Scientist: A lone aspartate is the only charged residue in this site, a stretch of loops otherwise made of alanine, proline, leucine and isoleucine. The target is a DUF2190 family protein from Hyphomicrobiales, possibly just one domain of it.

The target sequence: MKTFIQDGQVVPMTAPAGGVTSGTAYLIGGVVVVAMQDAAVGAKFPAMVDGCMWLPKQPALAIAEGSVLYWDNTNKYLTTTTASNTKCGFAYNGGALAADAQIQIRLYAQSQ

The starting antibody Fv, with heavy (HC) and light (LC) chains: VH: EVQLVESGGVLVKPGGSLKLSCAASGFTFSNYWMSWVRQTPEKRLEWVATIDDDGKYKYYTDDVKGRFTVSRDNARNNLFLQMSHLRSEDTGIYYCSRGHRSLYFEFWGRGTTLTVSS VL: DIQMTQSPTSLSVSVGETVTITCRISENVGKFLAWYQQKEGKSPQLLVYAASKLADGVPSRFSGSGSGTQYSLKINSLQSEDFGNYYCQHHLKIPLTFGGGTKVEIK

The two are predicted to dock like this:
Amino acid sequence: MKTFIQDGQVVPMTAPAGGVTSGTAYLIGGVVVVAMQDAAVGAKFPAMVDGCMWLPKQPALAIAEGSVLYWDNTNKYLTTTTASNTKCGFAYNGGALAADAQIQIRLYAQSQ
Amino acid sequence: EVQLVESGGVLVKPGGSLKLSCAASGFTFSNYWMSWVRQTPEKRLEWVATIDDDGKYKYYTDDVKGRFTVSRDNARNNLFLQMSHLRSEDTGIYYCSRGHRSLYFEFWGRGTTLTVSS
Amino acid sequence: DIQMTQSPTSLSVSVGETVTITCRISENVGKFLAWYQQKEGKSPQLLVYAASKLADGVPSRFSGSGSGTQYSLKINSLQSEDFGNYYCQHHLKIPLTFGGGTKVEIK
């Protein structure tokens, strides 16, 4: 197949200003990705765009299973607030209690 | 057995300052979010402040922001509420509460009464 | 702030009657709702959390129900020790808010 390059769960992306740290979420253009390794600004890195993982949750917010999740790039956490945030997946495995620091997200990279 | 004992409530003039304390026992204090809830003379319940288990996050109801500070001493199992610029509408019974991780209040202390009056 | 409206404000009832208290909420709280009982001269005590789950030691004559923006506390066959004030509270997000209370008193 002449046009096929690779499976799409992990794609090469360019590290934004400040670089990236493995295991951390980043908003790159219109998509939320998780860096799979450290990279300095301008370096290519493997970006996870699809999968199940733990990411930070807005403190003192309860989230029910199946809730749509948005990345707050200012505060660097997942929330249910849509305004100024980027849709990036949904809560699974019971969601999260208000005091939980992290939540299980099924990440799916989606242009807004 | 979970015990929460509040103290420090007195009569204070408007504009005054006061620190409330809550002594906790019967559980691992450092594992729990703690809250202050007050009851007005009209019997309404009002959430005042919440502090997370290590004191990193502190939350306040809007009308006490800038006047009240919640704090904790995990080594001595104490919760505190430092209050300043007290107003007559701050009058009430102040309860210390152990919050569940879902932010409902499982256990309540006996309360301490604050009166703000001339 | 999430506004919470309880109805009725007060009830006069006899022992053995069934009581229902309603909490209407200004937004969907996803079943993150609690109920408290406060007897005269006492601190509040948790009855129900997560809309329908009974706290430890609460008699089975109490039940919570509801979803979205409307929730109810039901007391089947009310006993003499059940007189007092009842409050709903959402536990969805900060700021936390309570309903205005419902007084349940002897007829």
């Amino acid at each position: 197949m002449k046009t096929f390059i690779q499976d799409g769960q992990v794609v090469p992306m360019t590290a934004p200003a400040g670089g990236v740290t493995s295991g951390t979420a980043y908003l790159i253009g219109g998509v939320v990705v998780v860096a799979m390794q450290d990279a300095a600004v301008g370096a290519k890195f493997p970006a996870m765009v699809d999968g199940c993982m733990w990411l930070p949750k807005q403190p003192a917010l309860a989230i029910a299973e199946g809730s749509v999740l948005y990345w707050d790039n200012t505060n660097k956490y997942l929330t249910t607030t849509t305004a100024s945030n980027t849709k990036c997946g949904f809560a699974y495995n019971g969601g999260a209690l208000a005091a939980d620091a992290q939540i299980q997200i099924r990440l799916y990279a989606q242009s807004q | 057995e979970v015990q929460l004992v509040e103290s420090g409530g007195v009569l204070v003039k408007p504009g005054g300052s006061l620190k409330l304390s809550c002594a906790a026992s019967g559980f691992t204090f450092s594992n729990y979010w703690m809250s202050w809830v007050r009851q007005t003379p009209e019997k309404r319940l009002e959430w005042v402040a919440t502090i997370d288990d290590d004191g990193k996050y502190k939350y306040y109801t809007d009308d006490v922001k800038g006047r009240f500070t919640v704090s904790r001493d995990n080594a001595r199992n104490n919760l505190f509420l430092q209050m300043s610029h007290l107003r007559s509408e701050d009058t009430g019974i102040y309860y210390c509460s152990r919050g569940h991780r879902s932010l409902y209040f499982e256990f309540w202390g006996r309360g301490t009464t604050l009166t703000v009056s001339s | 702030d999430i506004q919470m409206t309880q109805s009725p404000t007060s009830l006069s009832v006899s022992v053995g009657e069934t009581v229902t208290i309603t909490c209407r909420i200004s937004e969907n709280v996803g079943k993150f709702l609690a109920w408290y009982q406060q007897k005269e001269g006492k601190s509040p005590q948790l009855l129900v959390y997560a809309a329908s789950k009974l706290a430890d030691g609460v008699p089975s004559r109490f039940s919570g129900s509801g979803s979205g923006t409307q929730y109810s506390l039901k007391i089947n066959s009310l006993q003499s020790e059940d007189f007092g004030n009842y409050y709903c509270q959402h536990h969805l997000k900060i700021p936390l808010t309570f309903g205005g209370g419902t007084k349940v008193e002897i007829k």

How do they meet?

Colleague: The structures and effects here are a model's predictions, plausible but untested by experiment. Numbering runs sequentially along each chain, and residues without HC or LC belong to the target. The site spans Pro59 to Ala64 and Ala96 to Asp100, that aspartate. The antibody reaches it with all three HC binding loops, plus LC loops CDR-L1 and CDR-L3.

Scientist: What happens with HC Ser102 to Phe, in CDR-H3?

Colleague: Computed binding goes down sharply. The serine only grazes Leu97 and Ala98, and with phenylalanine the model finds no reliable way to dock the antibody. There may be too little room for a ring.

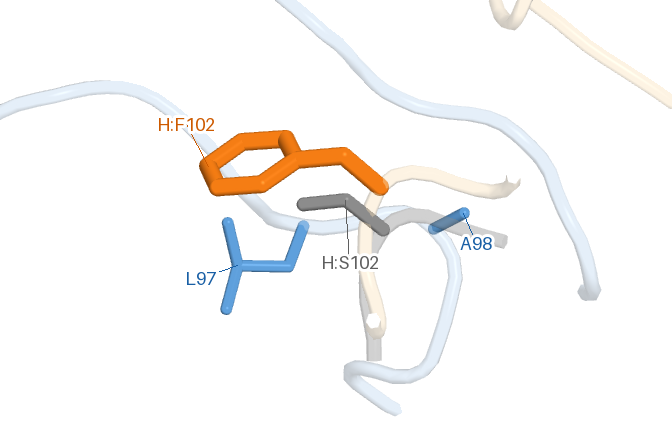
HC Ser102 to Phe beside Leu97 and Ala98, with the old side chain gray, the new one orange and target residues blue. Only one of the repeated predictions is pictured each time, with dashes for its possible hydrogen bonds; a bond that most other predictions lack is treated as absent in the text.

Scientist: And HC Arg101 to Gly together with LC Phe32 to Leu?

Colleague: That mutant is a far poorer predicted binder. In the parent, HC Arg101 lies against Leu97 and Ala99, makes backbone hydrogen bonds with Ala98 and Ala99, and forms a salt bridge with Asp100. LC Phe32, in CDR-L1, covers Ala62, Ile63 and Ala64. The mutant has no dependable docked structure, and either mutation could be responsible.

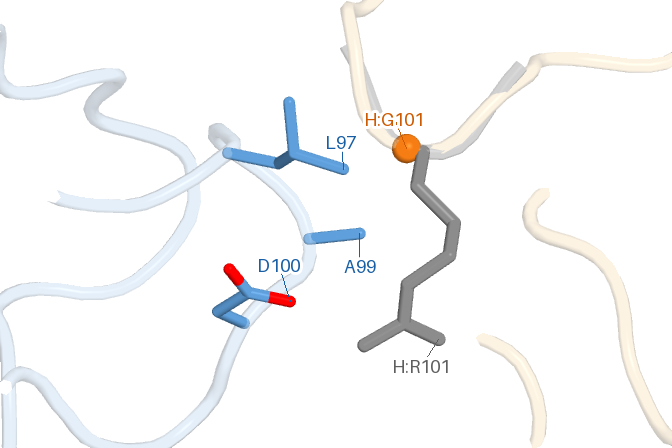
HC Arg101 to Gly, with Leu97, Ala99 and Asp100.

Scientist: What about LC Gly30 to Phe, also in CDR-L1?

Colleague: It scores above the parent and takes its place. The glycine has no lasting contact with the target, whereas the ring rests on Ala64. Covering that methyl group probably extends the nonpolar interface.

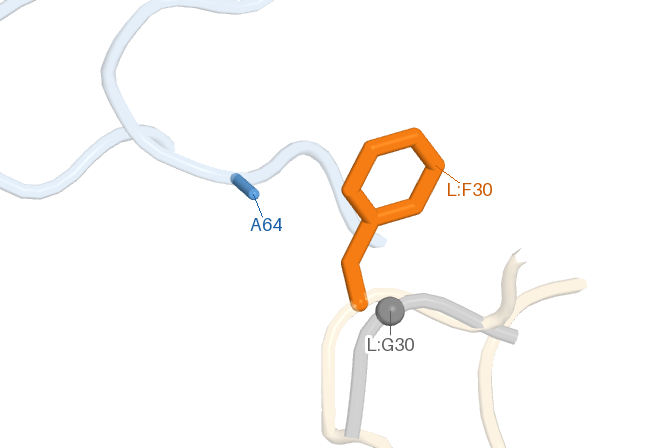
LC Gly30 to Phe, next to Ala64.

Scientist: How does HC Arg101 to Phe fare alone?

Colleague: It is computed to be highly unfavorable, and the model cannot settle on a complex. A ring might suit Leu97 and Ala99, but it cannot pair with the negative charge of Asp100, and it is stiffer than arginine.

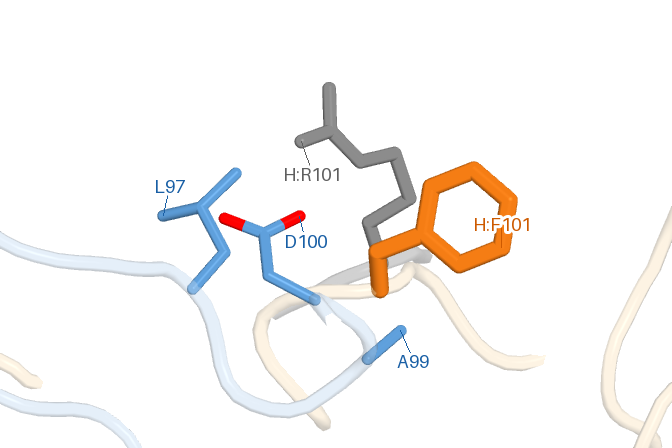
HC Arg101 to Phe, laid onto the parent's pose, with Leu97, Ala99 and Asp100.

Scientist: What does HC Gly55 to Glu do in CDR-H2?

Colleague: Computed binding goes up, so this mutant becomes the parent. Neither residue keeps a contact with the target, which leaves the gain unexplained.

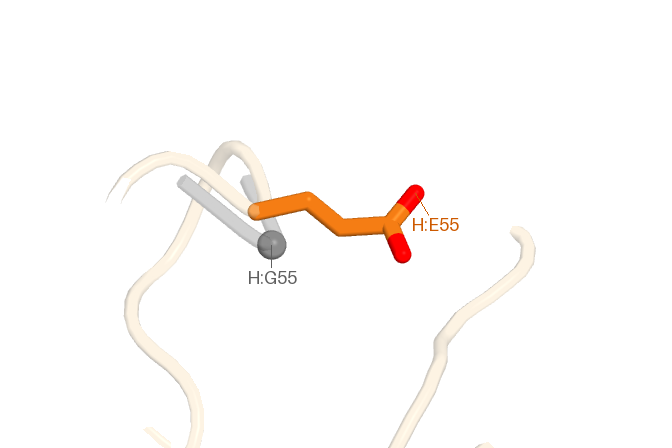
HC Gly55 to Glu, with no target residue near enough to draw.

Scientist: Suppose HC Arg101 to Phe is paired with LC Lys93 to Ile?

Colleague: The pair scores far below the parent. LC Lys93, in CDR-L3, leans on Leu61, a plausible partner for isoleucine, but the docking becomes too uncertain to read contacts. The HC mutation has that effect by itself, so this says little about the isoleucine.

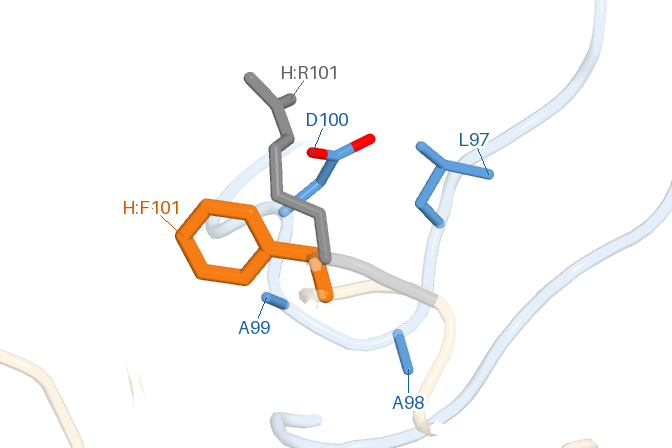
HC Arg101 to Phe, superimposed on the parent's pose, with Leu97, Ala98, Ala99 and Asp100.

Scientist: And LC Phe30 to Leu?

Colleague: Computed binding drops steeply. Leucine still touches Ala64, and LC Ile94 even gains a backbone hydrogen bond with Ala60, so the contacts don't account for the loss. Perhaps a broad, flat ring covers this spot better than a branched chain.

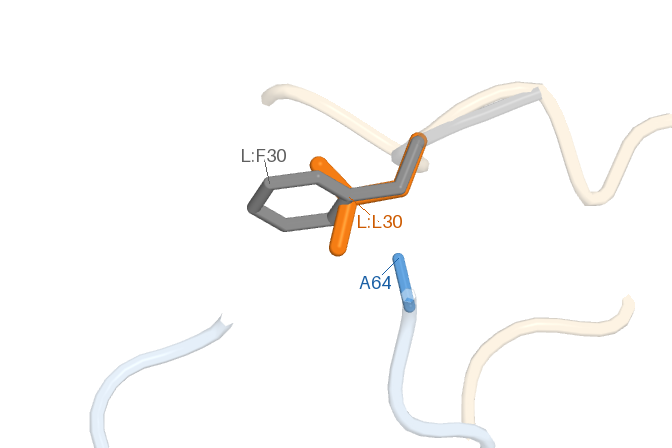
LC Phe30 to Leu, beside Ala64.

Scientist: What comes of LC Leu92 to Arg, in CDR-L3?

Colleague: It scores about level with the parent, which stays. The backbone hydrogen bond with Ala62 survives, while leucine's nonpolar contact gives way to a further hydrogen bond to that alanine's backbone. The exchange may roughly cancel out.

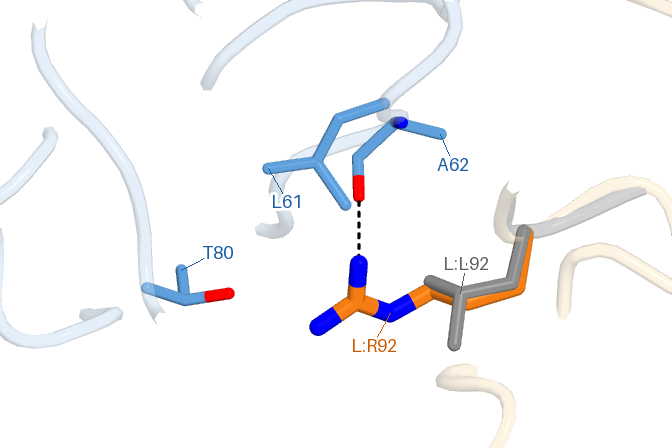
LC Leu92 to Arg, with Leu61, Ala62 and Thr80.

Scientist: How about LC Ile94 to Val, in the same loop?

Colleague: This is a better predicted binder, and the valine is carried forward. In the parent, isoleucine only brushes Ala60, while valine sits against it. Being one carbon shorter may let it nestle closer.

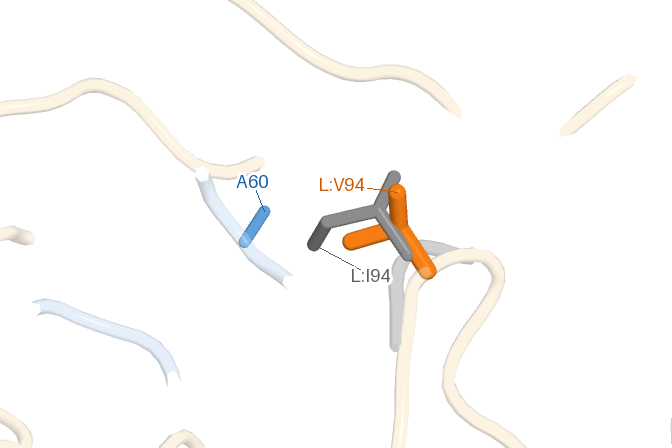
LC Ile94 to Val, next to Ala60.

Scientist: What is the effect of HC Trp33 to Val, in CDR-H1?

Colleague: It is computed to be strongly unfavorable. Tryptophan spans Ala60 and Ala99, linking the two target loops, and with valine no convincing complex emerges. Valine is presumably too small to bridge them.

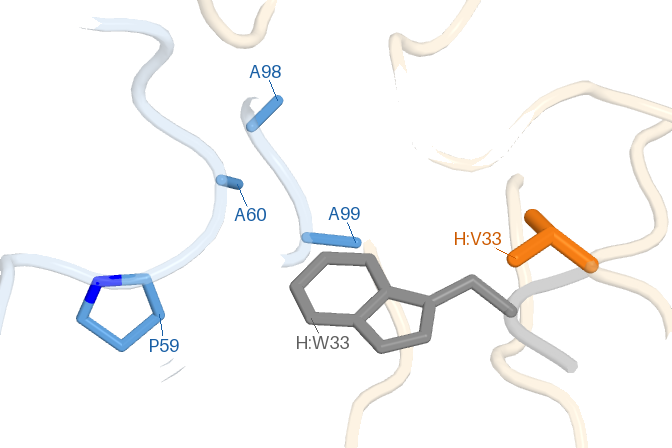
HC Trp33 to Val, with Pro59, Ala60, Ala98 and Ala99.

Scientist: And HC Tyr57 to Trp, in CDR-H2?

Colleague: Computed binding is essentially unchanged, and the parent keeps its tyrosine. Both rings lie against Pro59. Aromatic faces generally suit proline, and the larger one seems to add nothing.

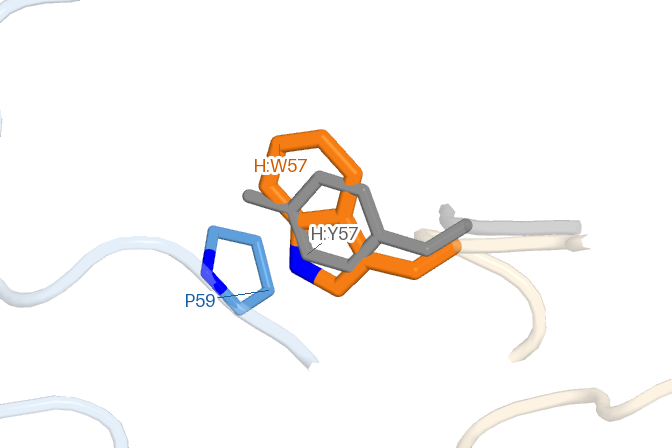
HC Tyr57 to Trp, beside Pro59.

Scientist: What about HC Asp53 to Lys combined with HC Ser102 to Gly?

Colleague: The mutant scores above the parent, and both mutations are kept. HC position 53, in CDR-H2, has no stable target contact either way, and the glycine skims Leu97 and Ala98 as serine does. Nearby, HC Arg101 now presses against Asp100, and LC Phe32 reaches Leu97. Removing the serine side chain might let the loops draw closer, but the charge reversal could matter too, so neither gets the credit alone.

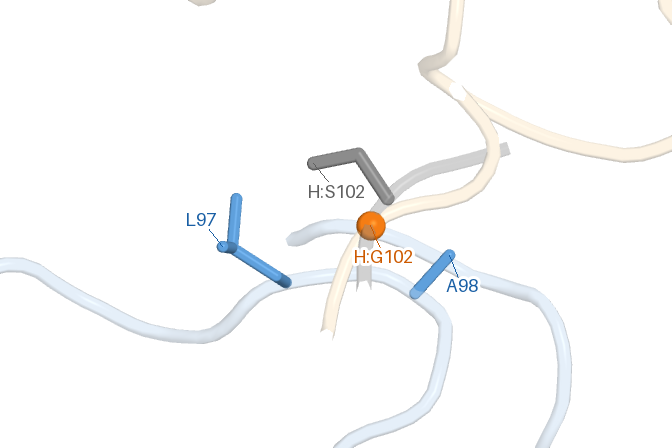
HC Ser102 to Gly, with Leu97 and Ala98.

Scientist: How does LC Phe32 to Pro do?

Colleague: It gives a much poorer predicted binder. The parent's ring touches Ala62, Ile63, Ala64 and Leu97, and with proline the antibody cannot be placed reliably. Proline offers far less surface and may also distort the loop.

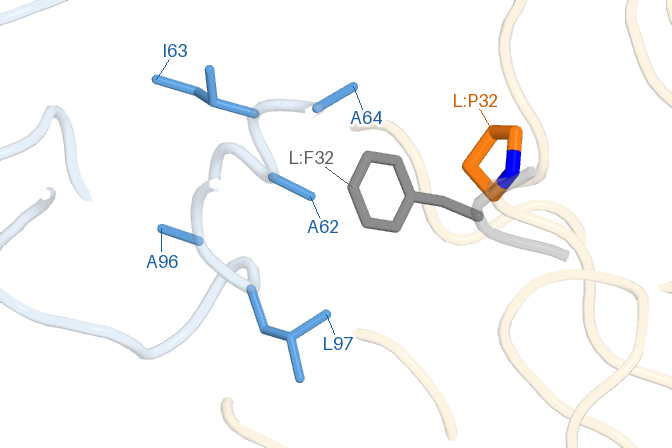
LC Phe32 to Pro, laid onto the parent's pose, with Ala62, Ile63, Ala64, Ala96 and Leu97.

Scientist: And HC Gly102 to Phe?

Colleague: Computed binding goes down a long way. The ring makes fuller contact with Leu97 than glycine does, but LC Phe32 loses Leu97, and HC Arg101 no longer fits snugly against Asp100. Bulk here seems to crowd out the neighbors, consistent with the result for HC Ser102 to Phe.

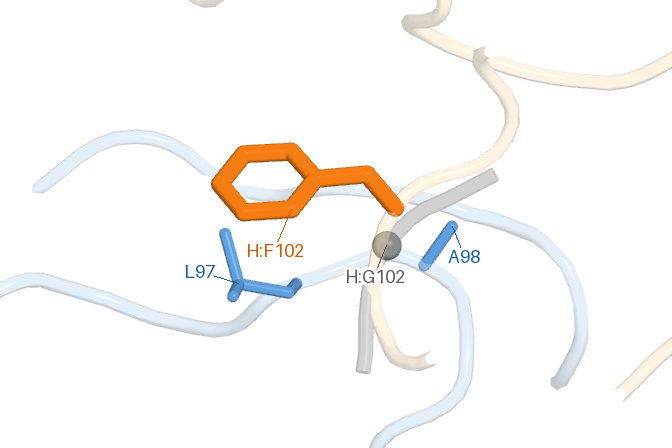
HC Gly102 to Phe, beside Leu97 and Ala98.

Scientist: What happens with HC Arg101 to Val plus LC Phe32 to Tyr?

Colleague: That mutant scores below the parent, though it still docks. Valine keeps the backbone hydrogen bond with Ala99 and touches Leu97, Ala99 and Asp100, but the salt bridge is gone. Tyrosine retains Ala62, Ala64 and Leu97 while losing Ile63. Either loss could contribute.

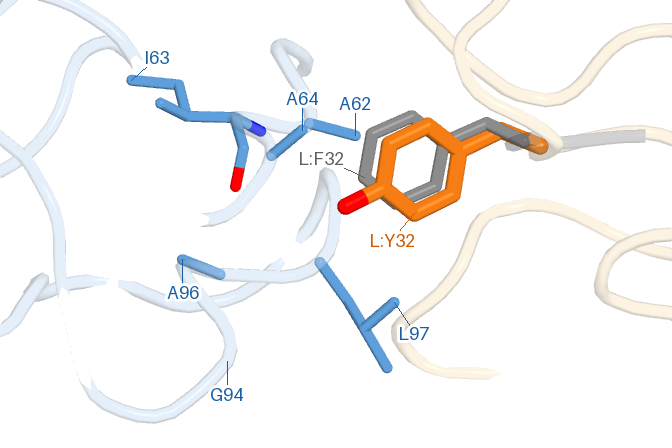
LC Phe32 to Tyr, with Ala62, Ile63, Ala64 and Leu97 among the residues drawn.

Scientist: And HC Arg101 to Phe on the present parent?

Colleague: It is again computed to be very unfavorable, with no trustworthy complex. The arginine here contacts Leu97, bonds to the Ala99 backbone and pairs with Asp100. Since the valine mutant docks without a salt bridge, the ring's shape may be a problem on top of the missing charge.

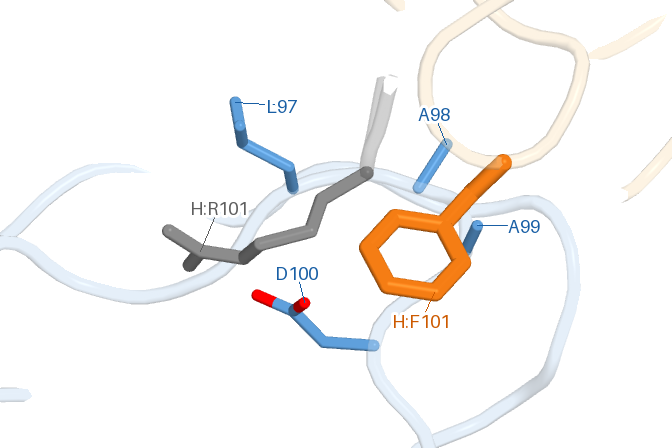
HC Arg101 to Phe, overlaid on the parent's pose, with Leu97, Ala98, Ala99 and Asp100.

Scientist: Which design comes out best overall?

Colleague: The one carrying HC Asp53 to Lys, HC Gly55 to Glu, HC Ser102 to Gly, LC Gly30 to Phe and LC Ile94 to Val. It is a far better predicted binder than the starting antibody, and its interface is modelled with confidence.

Its sequence: VH: EVQLVESGGVLVKPGGSLKLSCAASGFTFSNYWMSWVRQTPEKRLEWVATIDKDEKYKYYTDDVKGRFTVSRDNARNNLFLQMSHLRSEDTGIYYCSRGHRGLYFEFWGRGTTLTVSS VL: DIQMTQSPTSLSVSVGETVTITCRISENVFKFLAWYQQKEGKSPQLLVYAASKLADGVPSRFSGSGSGTQYSLKINSLQSEDFGNYYCQHHLKVPLTFGGGTKVEIK

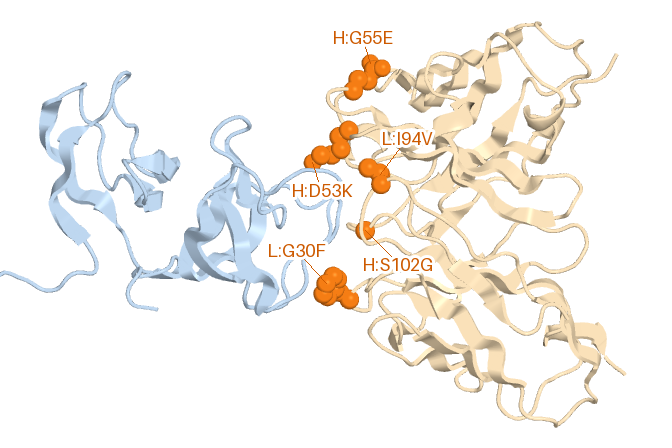
The whole final complex, with the target pale blue, the antibody pale orange and side chains that differ from the start as orange spheres.

Scientist: So what does this target want from a binder?

Colleague: The predictions favor aromatic rings over its small nonpolar residues, and a positive partner for Asp100. HC Arg101 supplies that charge along with a backbone bond to Ala99. HC Trp33 covers Pro59, Ala60 and Ala99, LC Phe32 joins the Ala62 to Ala64 stretch to Leu97, and LC Phe30 caps Ala64. HC Tyr59 and HC Leu103, both untested, also meet Ala60.

Compact side chains are favored at LC position 94, where valine scores above isoleucine, and at HC position 102, which takes serine or glycine. There is latitude for tyrosine or tryptophan at HC position 57, and for leucine or arginine at LC position 92, both of which keep the backbone bond to Ala62. HC Lys53 and HC Glu55 belong to the best design, with no clear contact to explain their place.

The predictions argue against replacing HC Arg101, putting a bulky ring at HC position 102, or trading the aromatics at HC position 33 and LC positions 30 and 32 for smaller side chains.